Mutating an antibody Fv against a Paracoccus DUF4440 domain-containing protein

Target sequence: MADELWREEREFWLAGVAEAARKLDGSCLMAFASKGIMNRAAVVAALQSAPRWQEVTLADRASIETDEVCVLAYHATARRAGADTYRALCTTTWIRRAGDWRILQHQQTPV

Starting binder (heavy chain H: and light chain L:, each numbered sequentially): VH: QVQLQESGAEVMKPGASVKISCKATGYTLTYDYMEWVKQRPGHGLEWIGEIYPEEGNIYYNEKFKGKATFTADTSSNTAYMQLSSLTSEDSAVYYCARYRISGYYWGQGTTLTVSS VL: DIELTQSPATLSVTPGDSVSLSCRASQSINVNLHWYQQKSHESPRLLIKYVDSLLSGIPSRFSGSGSGTDFTLSINSVETEDFGMYFCQQRDVLPFTFGGGTKLEIK

Predicted structure:
Amino acid sequence: MADELWREEREFWLAGVAEAARKLDGSCLMAFASKGIMNRAAVVAALQSAPRWQEVTLADRASIETDEVCVLAYHATARRAGADTYRALCTTTWIRRAGDWRILQHQQTPV
Amino acid sequence: QVQLQESGAEVMKPGASVKISCKATGYTLTYDYMEWVKQRPGHGLEWIGEIYPEEGNIYYNEKFKGKATFTADTSSNTAYMQLSSLTSEDSAVYYCARYRISGYYWGQGTTLTVSS
Amino acid sequence: DIELTQSPATLSVTPGDSVSLSCRASQSINVNLHWYQQKSHESPRLLIKYVDSLLSGIPSRFSGSGSGTDFTLSINSVETEDFGMYFCQQRDVLPFTFGGGTKLEIK
């Protein structure tokens, strides 16, 4: 299960808005240094306004998993054409809803 | 484990309506998108749209607005697509499909033949 | 709507050959391109998500590459079970759209 969620985590960085929004729990909260605390609607709006990453590496992976909660922690290195490489320490909390996983929480701390 | 079982083949006359069912087993359909896809012989695949049953959120591809209507019965774990005002262009195989973290699951397809 | 153009329409090969199938998008879809296989009388099967991510159980002879508008599915050393239709799909912008398909057939 953790291997699948690590794949889904990478896909969240790369996905178009429609696919990214489907990964979000309705009660999702995210925190970004430059954007503050965002609920699901704000996250979806932010995804629409920014270019998506073309490549991302999730390094120094750590996870804690129960039957209903999976916490991922990692170093992200993300790239896209014409921009400087982005690096952040990240956490994501995935929660199981009716047999399927959704993002409940995500945080990026630029480094 | 996860299975999507569609209703059987249909032969219909022009102008009629048909309702195709897609019964899910091995999971609860309420909390997932159910997608519908059309495939005509010698043509590619066409994405018709999707329904998210819990919130009743539906998206129709503009090409199929007025043609297709999605519903779901969460008590029977079954999704439905109704096609109205049938023409020969509606003759095709229709799939239900769902996206999951572990894969993308498809029904076996329902063959619809519309002939006078 | 985003159009996907697949080429060639048909590719005739002998088992053991290596092949490449092309998918071209009418506008950038970044890396939101997915590949399906459909064998005769079967439902489509998802092979690859996001250009190059193979689903569990898909043989390593399948690989994908590309970004933006030009994408390639490669099969290294085709096996008899690989013959069938191959479709690309974009899931970047609604409505999601498929390419017209490439038929991989035995020579």
């Amino acid at each position: 299960m953790a291997d699948e969620l690590w794949r889904e985590e990478r896909e969240f960085w790369l996905a178009g808005v429609a696919e990214a929004a489907r990964k979000l729990d309705g009660s999702c909260l995210m925190a970004f240094a430059s954007k503050g605390i965002m609920n699901r609607a704000a996250v979806v709006a932010a995804l629409q306004s920014a270019p998506r990453w073309q490549e991302v590496t999730l390094a120094d992976r750590a996870s804690i998993e129960t039957d209903e909660v999976c916490v991922l922690a990692y170093h992200a290195t993300a790239r896209r054409a014409g921009a400087d490489t982005y690096r952040a320490l990240c956490t994501t909390t995935w929660i199981r809803r009716a047999g399927d996983w959704r993002i409940l929480q995500h945080q990026q701390t630029p480094v | 484990q996860v299975q999507l079982q569609e209703s059987g083949a249909e032969v219909m006359k022009p102008g009629a309506s048909v309702k195709i069912s897609c019964k899910a087993t091995g999971y609860t359909l309420t909390y997932d998108y159910m997608e519908w896809v059309k495939q005509r012989p010698g043509h590619g695949l066409e994405w018709i749209g999707e329904i998210y049953p819990e919130e009743g959120n539906i998206y129709y591809n503009e090409k199929f607005k007025g043609k297709a209507t999605f519903t779901a019965d969460t008590s029977s774990n079954t999704a439905y697509m109704q096609l109205s005002s049938l023409t020969s262009e509606d003759s095709a195989v229709y799939y239900c499909a769902r996206y999951r973290i572990s894969g993308y699951y498809w029904g076996q397809g329902t063959t619809l033949t519309v002939s006078s | 709507d985003i159009e996907l153009t697949q080429s060639p329409a048909t590719l005739s090969v002998t088992p053991g050959d290596s092949v490449s199938l092309s998918c071209r998008a009418s506008q950038s879809i970044n890396v939101n391109l997915h590949w399906y296989q459909q064998k005769s009388h079967e439902s489509p099967r998802l092979l690859i998500k996001y250009v190059d991510s193979l689903l569990s159980g898909i043989p390593s002879r399948f690989s994908g590459s590309g970004s933006g508008t030009d994408f390639t599915l490669s099969i290294n050393s085709v096996e008899t079970e690989d013959f069938g239709m191959y479709f690309c799909q974009q899931r970047d912008v609604l409505p999601f759209t498929f390419g017209g398909g490439t038929k991989l057939e035995i020579k």

Every structure and outcome here comes from computer prediction, and none from a laboratory measurement.

1. Problem: In the starting design, H:Arg100 rests against target Asp100, and H:Ile101 against target Glu4, Glu8 and Trp101. What does H:R100K + H:I101T do? Solution: Predicted affinity increases, and this mutant becomes the current lead. H:Lys100 only grazes target Asp100, but H:Thr101 contacts target Arg7, Glu8 and Glu11, hydrogen bonding to both glutamates. A hydroxyl probably suits this charged helix better than a hydrocarbon does, although the two mutations are not separated here.

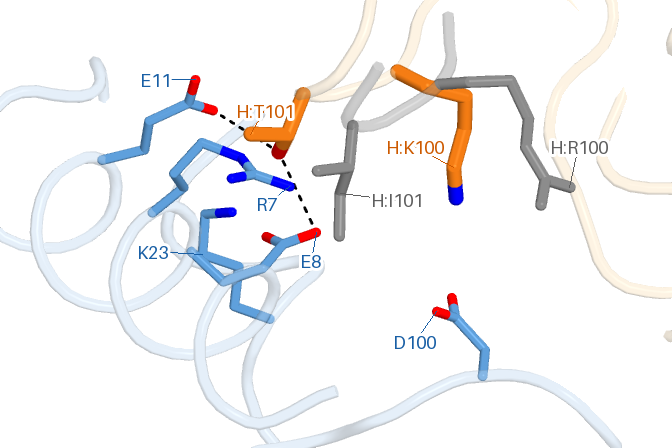
H:R100K + H:I101T near target Arg7, Glu8, Glu11 and Asp100, with the old binder overlaid on the new pose (old side chains gray, new ones orange, target residues blue). Here and below, any dashes link polar atoms that lie close in one sampled model; a bond that most other predictions lack is treated as absent in the text.

2. Problem: H:Tyr52 hydrogen bonds to target Arg102, while L:Val31 sits against target Leu14 and Gln54. How does H:Y52G + L:V31T compare with the current lead? Solution: It underperforms in silico and is set aside. H:Gly52 has no lasting contact, and L:Thr31 hardly reaches the valine's partners. The lost hydrogen bond, the looser nonpolar packing or both may be responsible.

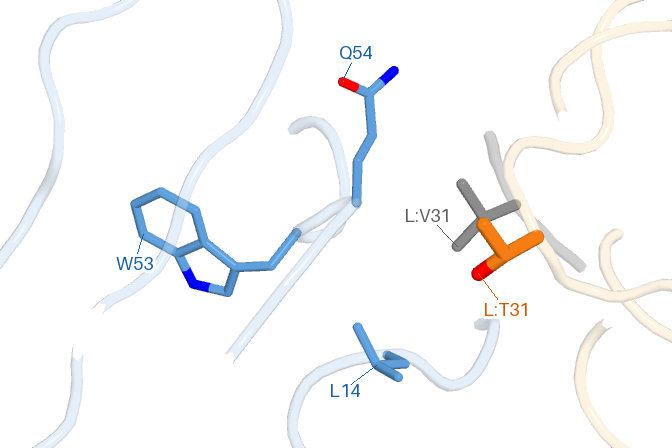
L:V31T beside target Leu14, Trp53 and Gln54.

3. Problem: L:Tyr50, in CDR-L2, lies across target Glu11, Leu14 and Ala15. What happens when H:Y52L + L:Y50W replaces both it and the tyrosine bonded to target Arg102? Solution: The calculation strongly disfavors the pair, and the lead stands. No reliable pose emerges, so the new contacts are unknown. Leucine cannot make the side-chain hydrogen bond, and tryptophan might crowd the helix.

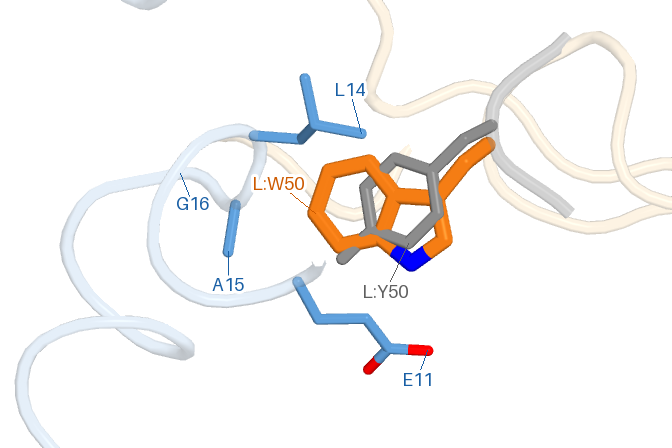
L:Y50W overlaid on the lead's pose, near target Glu11, Leu14 and Ala15.

4. Problem: L:Asn32 touches target Ala15 and hydrogen bonds to the backbone of target Leu14 and Gly16. L:Asp92 skims target Gly16, Val17 and Ala18. What follows from L:N32D + L:D92N? Solution: Predicted affinity is essentially unchanged, so the lead is kept. L:Asp32 retains only the Gly16 bond, and L:Asn92 stays peripheral. These exchanges preserve shape and, together, net charge, which may explain why they are tolerated.

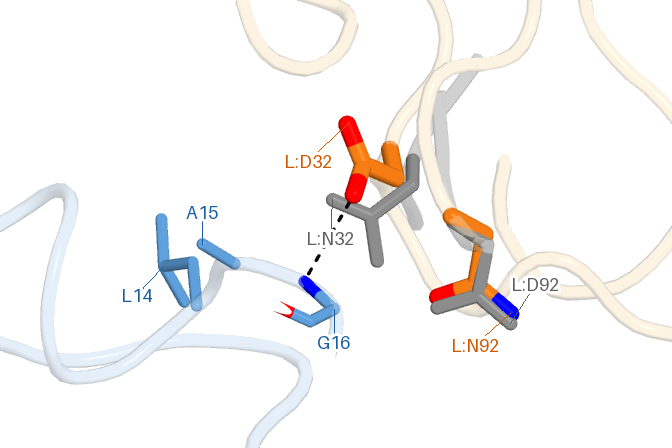
L:N32D + L:D92N with target Leu14, Ala15 and Gly16.

5. Problem: H:Tyr33 leans on target Arg22, and L:Val31 on target Leu14 and Gln54. How does H:Y33F + L:V31N fare? Solution: It falls far behind the lead in silico, and the binder cannot be placed with confidence. Polar asparagine may be a poor neighbor for target Leu14, but removing the tyrosine hydroxyl could also matter.

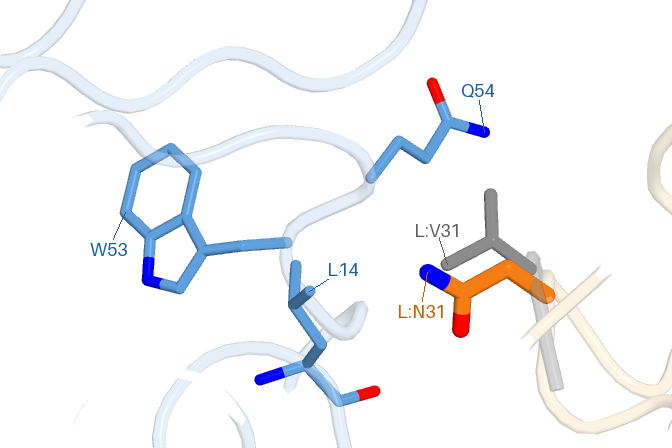
L:V31N next to target Leu14, Trp53 and Gln54.

6. Problem: H:Glu50 forms a salt bridge with target Arg22, and the framework residue L:Lys49 forms another with target Glu11. What is the effect of H:E50A + L:K49H? Solution: The modelled interaction gets much weaker, and the mutant is dropped. H:Ala50 loses touch with the target, while L:His49 offers target Glu11 only a hydrogen bond. H:Glu35 also ends up near the like-charged target Glu19. Losing two charge pairs at once is the likely cost.

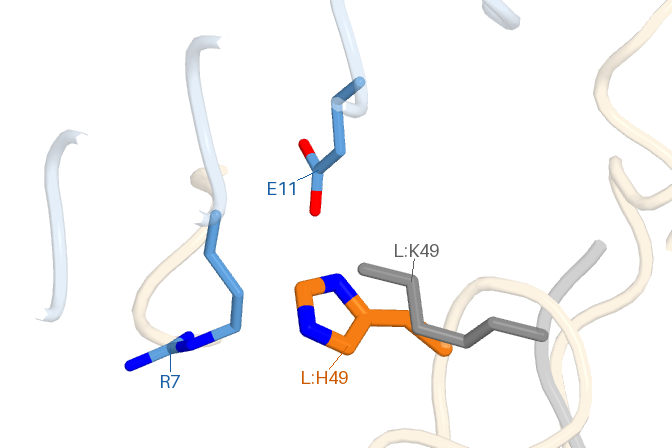
L:K49H with target Arg7 and Glu11.

7. Problem: L:Tyr50 covers target Glu11, Leu14 and Ala15, whereas L:Ser53 just brushes target Arg10. What comes of L:Y50K + L:S53Y? Solution: Predicted affinity decreases sharply, leaving the lead in place. Without a dependable pose, any explanation is tentative. Lysine could complement target Glu11 but may cover the nonpolar residues poorly, and the new tyrosine may need more room than serine.

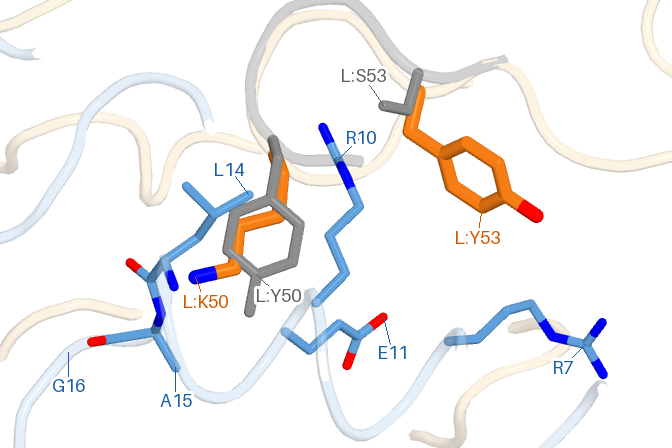
L:Y50K + L:S53Y overlaid on the lead's pose, near target Arg10, Glu11, Leu14 and Ala15.

8. Problem: L:Asn32 bonds to the target backbone at Leu14 and Gly16, and L:Asp92 lies at the edge of target Gly16 to Ala18. How is L:N32S + L:D92H judged? Solution: It is heavily disfavored by the calculation and discarded. L:Ser32 makes neither backbone bond, and L:His92 has only glancing contacts. Serine may be too short to place its hydroxyl usefully, or histidine may fit poorly where aspartate and asparagine are accepted.

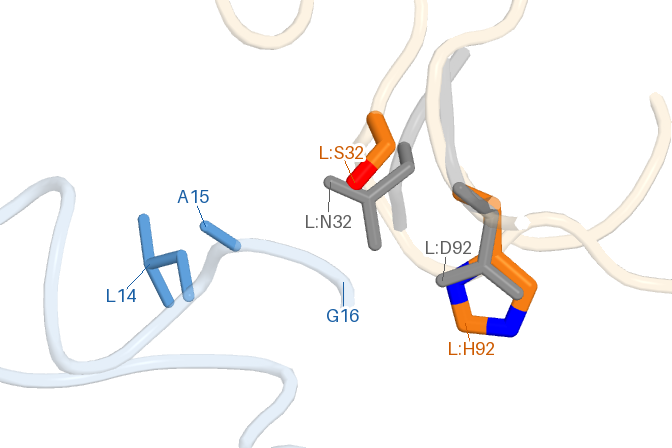
L:N32S + L:D92H beside target Leu14, Ala15 and Gly16.

9. Problem: H:Tyr31 touches target Ala98, and L:Tyr50 spans target Glu11, Leu14 and Ala15. What if both turn aliphatic, in H:Y31I + L:Y50L? Solution: The modelled interaction holds about level, and the lead stays. H:Ile31 contacts target Arg97 and Ala98, with a backbone hydrogen bond to target Arg102. L:Leu50 touches only target Glu11. New salt bridges, L:Lys49 to target Glu8 and L:Asp52 to target Arg10, may offset the reduced packing and the hydrogen bond lost from each of H:Tyr52 and H:Thr101.

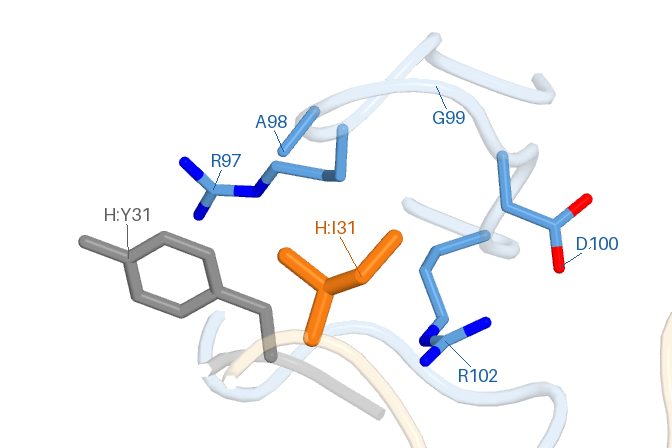
H:Y31I near target Arg97, Ala98 and Arg102, with the old binder overlaid on the new pose.

10. Problem: H:Thr101 hydrogen bonds to target Glu8 and Glu11, while L:Asp92 lightly touches target Gly16 to Ala18. Where does H:T101I + L:D92L land? Solution: Far below the current lead in predicted affinity, so it is not kept. The restored H:Ile101 rests on target Glu4 and Glu8 without those hydrogen bonds, and L:Leu92 finds little to touch. This fits a preference for threonine beside the glutamates, though the leucine may share the blame.

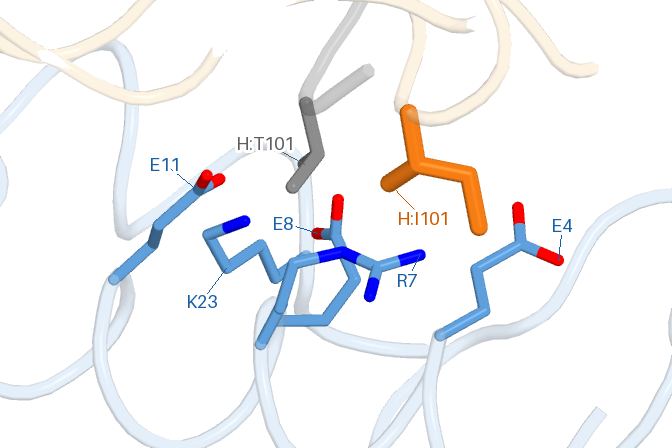
H:T101I among target Glu4, Arg7, Glu8 and Glu11.

11. Problem: Two CDR-L1 asparagines hydrogen bond to the target backbone, L:Asn30 at Trp53 and L:Asn32 at Leu14 and Gly16. What does L:N30V + L:N32A bring? Solution: The mutant outperforms in silico and becomes the current lead. L:Val30 settles against target Arg52 and Gln54, while L:Ala32 makes no stable contact. The new packing may outweigh the lost bonds, since polar groups must shed water to form them. The L:Asn32 bonds appear dispensable, so their loss alone may not explain mutant 8.

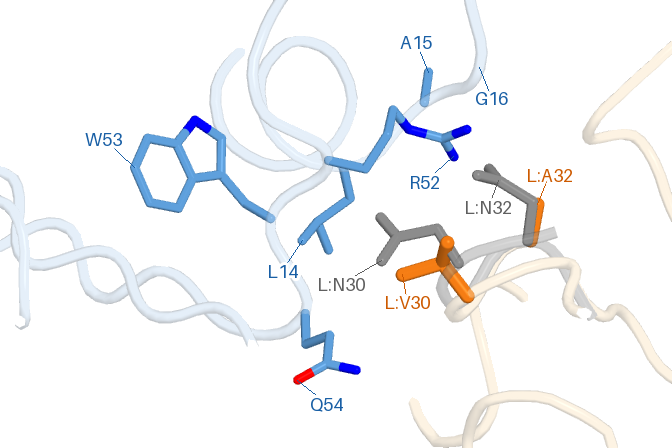
L:N30V + L:N32A with target Leu14 to Gly16 and Arg52 to Gln54.

12. Problem: In the new lead, L:Asp92 forms a salt bridge with target Arg52, and H:Arg98 scarcely reaches target Asp100. What results from H:R98G + L:D92G? Solution: Predicted affinity drops steeply, and both mutations are discarded. The pose is too uncertain to read. Glycine cannot supply the salt bridge, and placing one in each CDR3 may also loosen those loops.

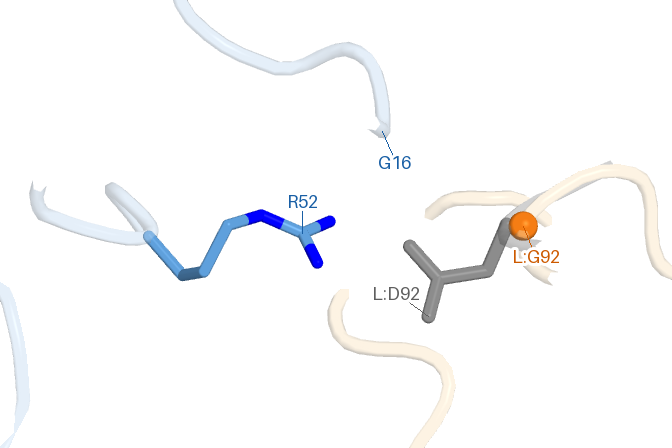
L:D92G overlaid on the lead's pose, near target Gly16 and Arg52.

13. Problem: H:Asp32 sits close to the like-charged target Asp100, and L:Val31 fits against target Leu14 and Gln54. How does the calculation treat H:D32Y + L:V31W? Solution: It disfavors the mutant by a wide margin and finds no trustworthy pose, so the lead remains. Any relief of charge repulsion may be outweighed by the difficulty of fitting two large rings where small side chains sit.

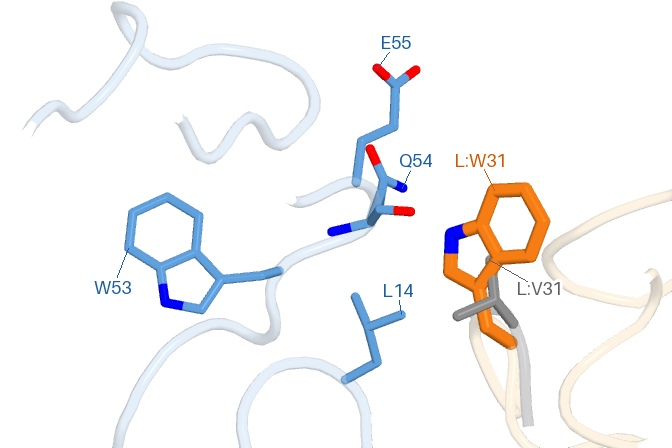
L:V31W near target Leu14, Trp53, Gln54 and Glu55.

14. Problem: Two aromatic rings meet the target's helices, L:Tyr50 at Glu11, Leu14 and Ala15, and L:Phe96 at Ala18, Glu19 and Arg22. What happens with L:Y50V + L:F96N? Solution: The mutant badly underperforms in silico and is left behind. Its contacts cannot be assigned reliably, but shrinking both side chains probably removes too much packing. Mutant 9 tolerates L:Leu50, so a ring is not always required there.

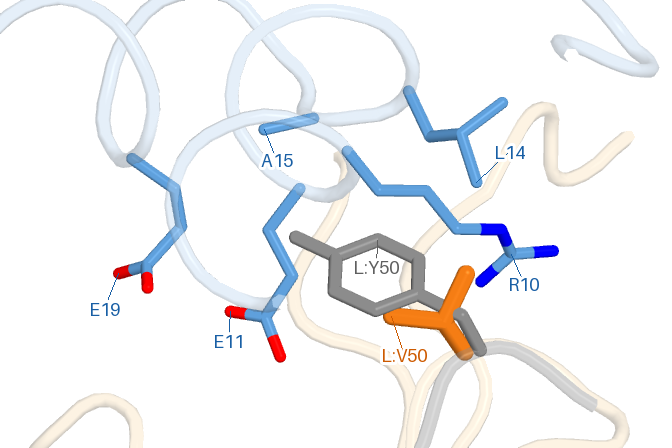
L:Y50V overlaid on the lead's pose, beside target Glu11, Leu14 and Ala15.

15. Problem: H:Asn57, in CDR-H2, has no persistent target contact, while L:Val30 touches target Arg52 and Gln54. What is the verdict on H:N57T + L:V30Y? Solution: The modelled interaction gets stronger, making this the current lead. H:Thr57 also stays out of steady contact, and L:Tyr30 lies against target Arg52. An aromatic ring can pair well with arginine's flat, positive end, which is a plausible reason, though an indirect effect of the threonine is not excluded.

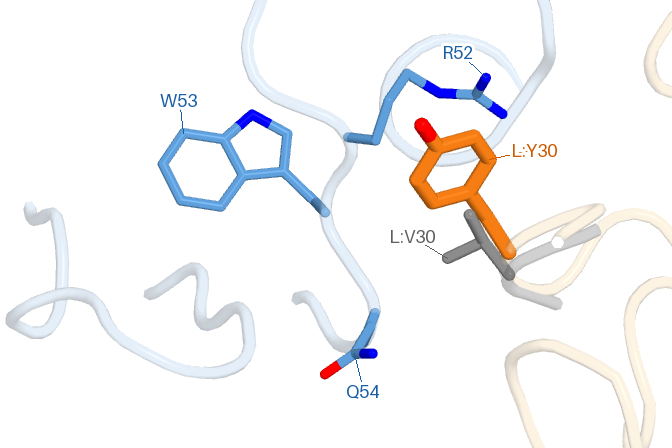
L:V30Y with target Arg52, Trp53 and Gln54.

16. Problem: H:Tyr33 presses against target Arg22, and L:Leu54 makes a backbone hydrogen bond to target Arg7. How does H:Y33S + L:L54V perform? Solution: Predicted affinity decreases greatly, and the lead is retained. L:Val54 keeps the backbone bond, but H:Ser33 hardly meets target Arg22, which also loses its contact with L:Phe96. New salt bridges, H:Glu35 to target Arg22 and H:Glu55 to target Arg40, do not compensate. This suggests that aromatic packing around target Arg22 matters alongside charge.

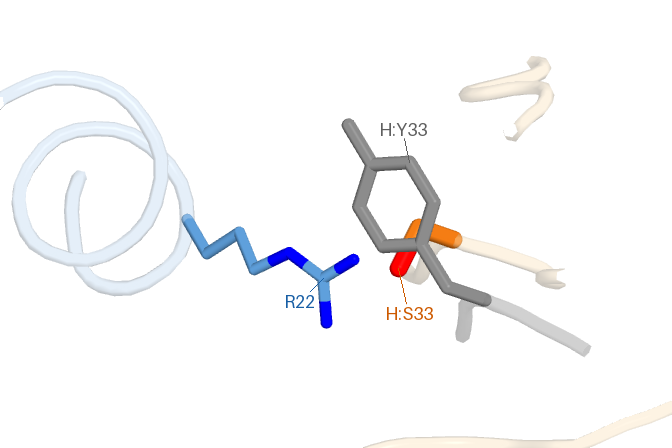
H:Y33S beside target Arg22.

17. Problem: L:Tyr30 rests on target Arg52, and L:Asp52 forms a salt bridge with target Arg10. What does L:Y30S + L:D52E change? Solution: The modelled interaction becomes far weaker, so neither mutation is kept. L:Ser30 still touches target Arg52 and L:Glu52 keeps the bridge, so the contacts do not explain the result. Serine's smaller surface or glutamate's extra flexibility might contribute.

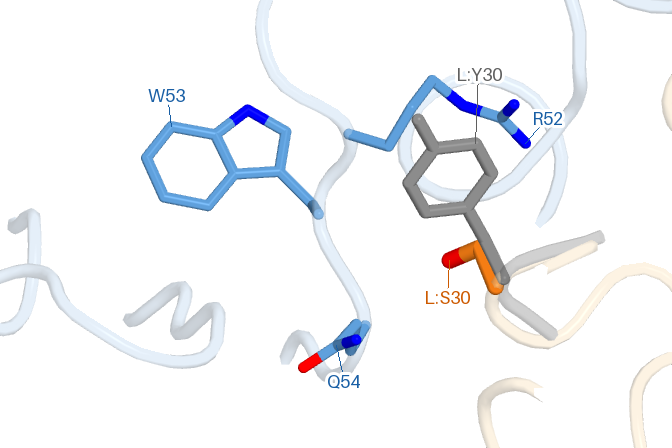
L:Y30S near target Arg52, Trp53 and Gln54.

18. Problem: L:Lys49 pairs with the charge of target Glu11, while L:Tyr50 covers that residue and target Leu14 and Ala15. How does L:K49R + L:Y50N turn out? Solution: The calculation strongly disfavors it, and the lead is unchanged. No convincing pose is found. Arginine keeps the charge but alters its geometry, and the small, polar asparagine probably replaces tyrosine's packing poorly.

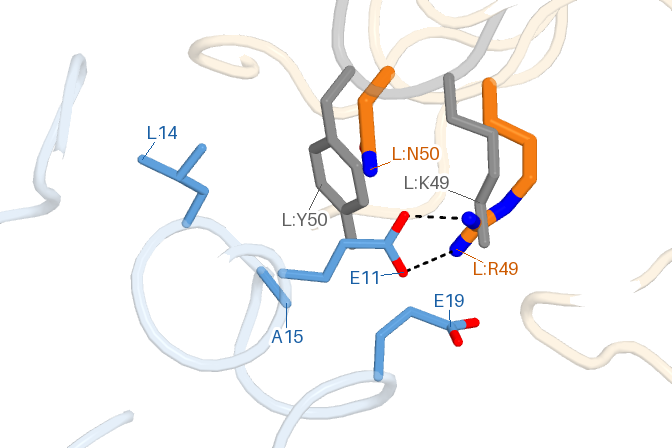
L:K49R + L:Y50N overlaid on the lead's pose, with target Glu11, Leu14, Ala15 and Glu19.

The best design overall is mutant 15, which far outperforms the start in silico. Relative to the start, it carries H:N57T + H:R100K + H:I101T + L:N30Y + L:N32A.

Final sequence: VH: QVQLQESGAEVMKPGASVKISCKATGYTLTYDYMEWVKQRPGHGLEWIGEIYPEEGTIYYNEKFKGKATFTADTSSNTAYMQLSSLTSEDSAVYYCARYKTSGYYWGQGTTLTVSS VL: DIELTQSPATLSVTPGDSVSLSCRASQSIYVALHWYQQKSHESPRLLIKYVDSLLSGIPSRFSGSGSGTDFTLSINSVETEDFGMYFCQQRDVLPFTFGGGTKLEIK

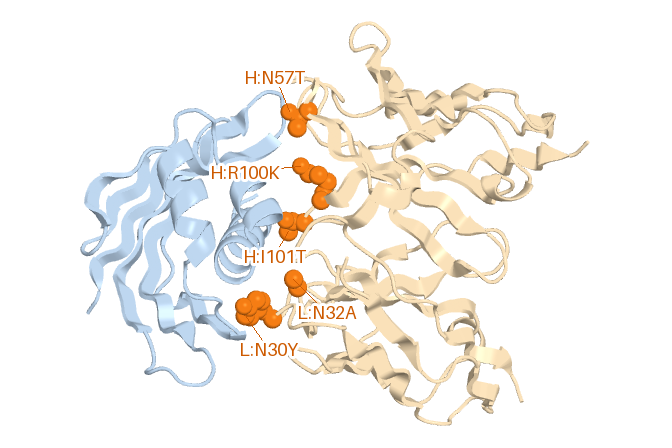
The whole final complex, with the target pale blue, the binder pale orange and side chains that differ from the start as orange spheres.

What does this target want from a binder? Every mutant changes two positions, so individual preferences are inferred. Along the helix bearing target Arg7, Glu8, Arg10 and Glu11, the predictions favor polar partners: a hydroxyl at H:Thr101, a positive charge at L:Lys49 and a short acid at L:Asp52. Near target Leu14 and Ala15, they favor compact, nonpolar L:Val31 and the broad face of L:Tyr50, for which leucine is tolerated in one pairing.

Two target arginines each take both aromatic packing and an acid. Target Arg22 meets H:Tyr33, L:Phe96 and H:Glu50, while target Arg52 meets L:Tyr30 and L:Asp92. The final model also has salt bridges from H:Lys100 to target Asp100 and from L:Arg91 to target Glu19.

The predictions argue against trading those rings for small polar side chains, removing the charges of H:Glu50, L:Lys49 or L:Asp92 without compensation, and making L:Val31 polar or bulky. They do accept the loss of CDR-L1's hydrogen bonds to the target backbone when new packing accompanies it.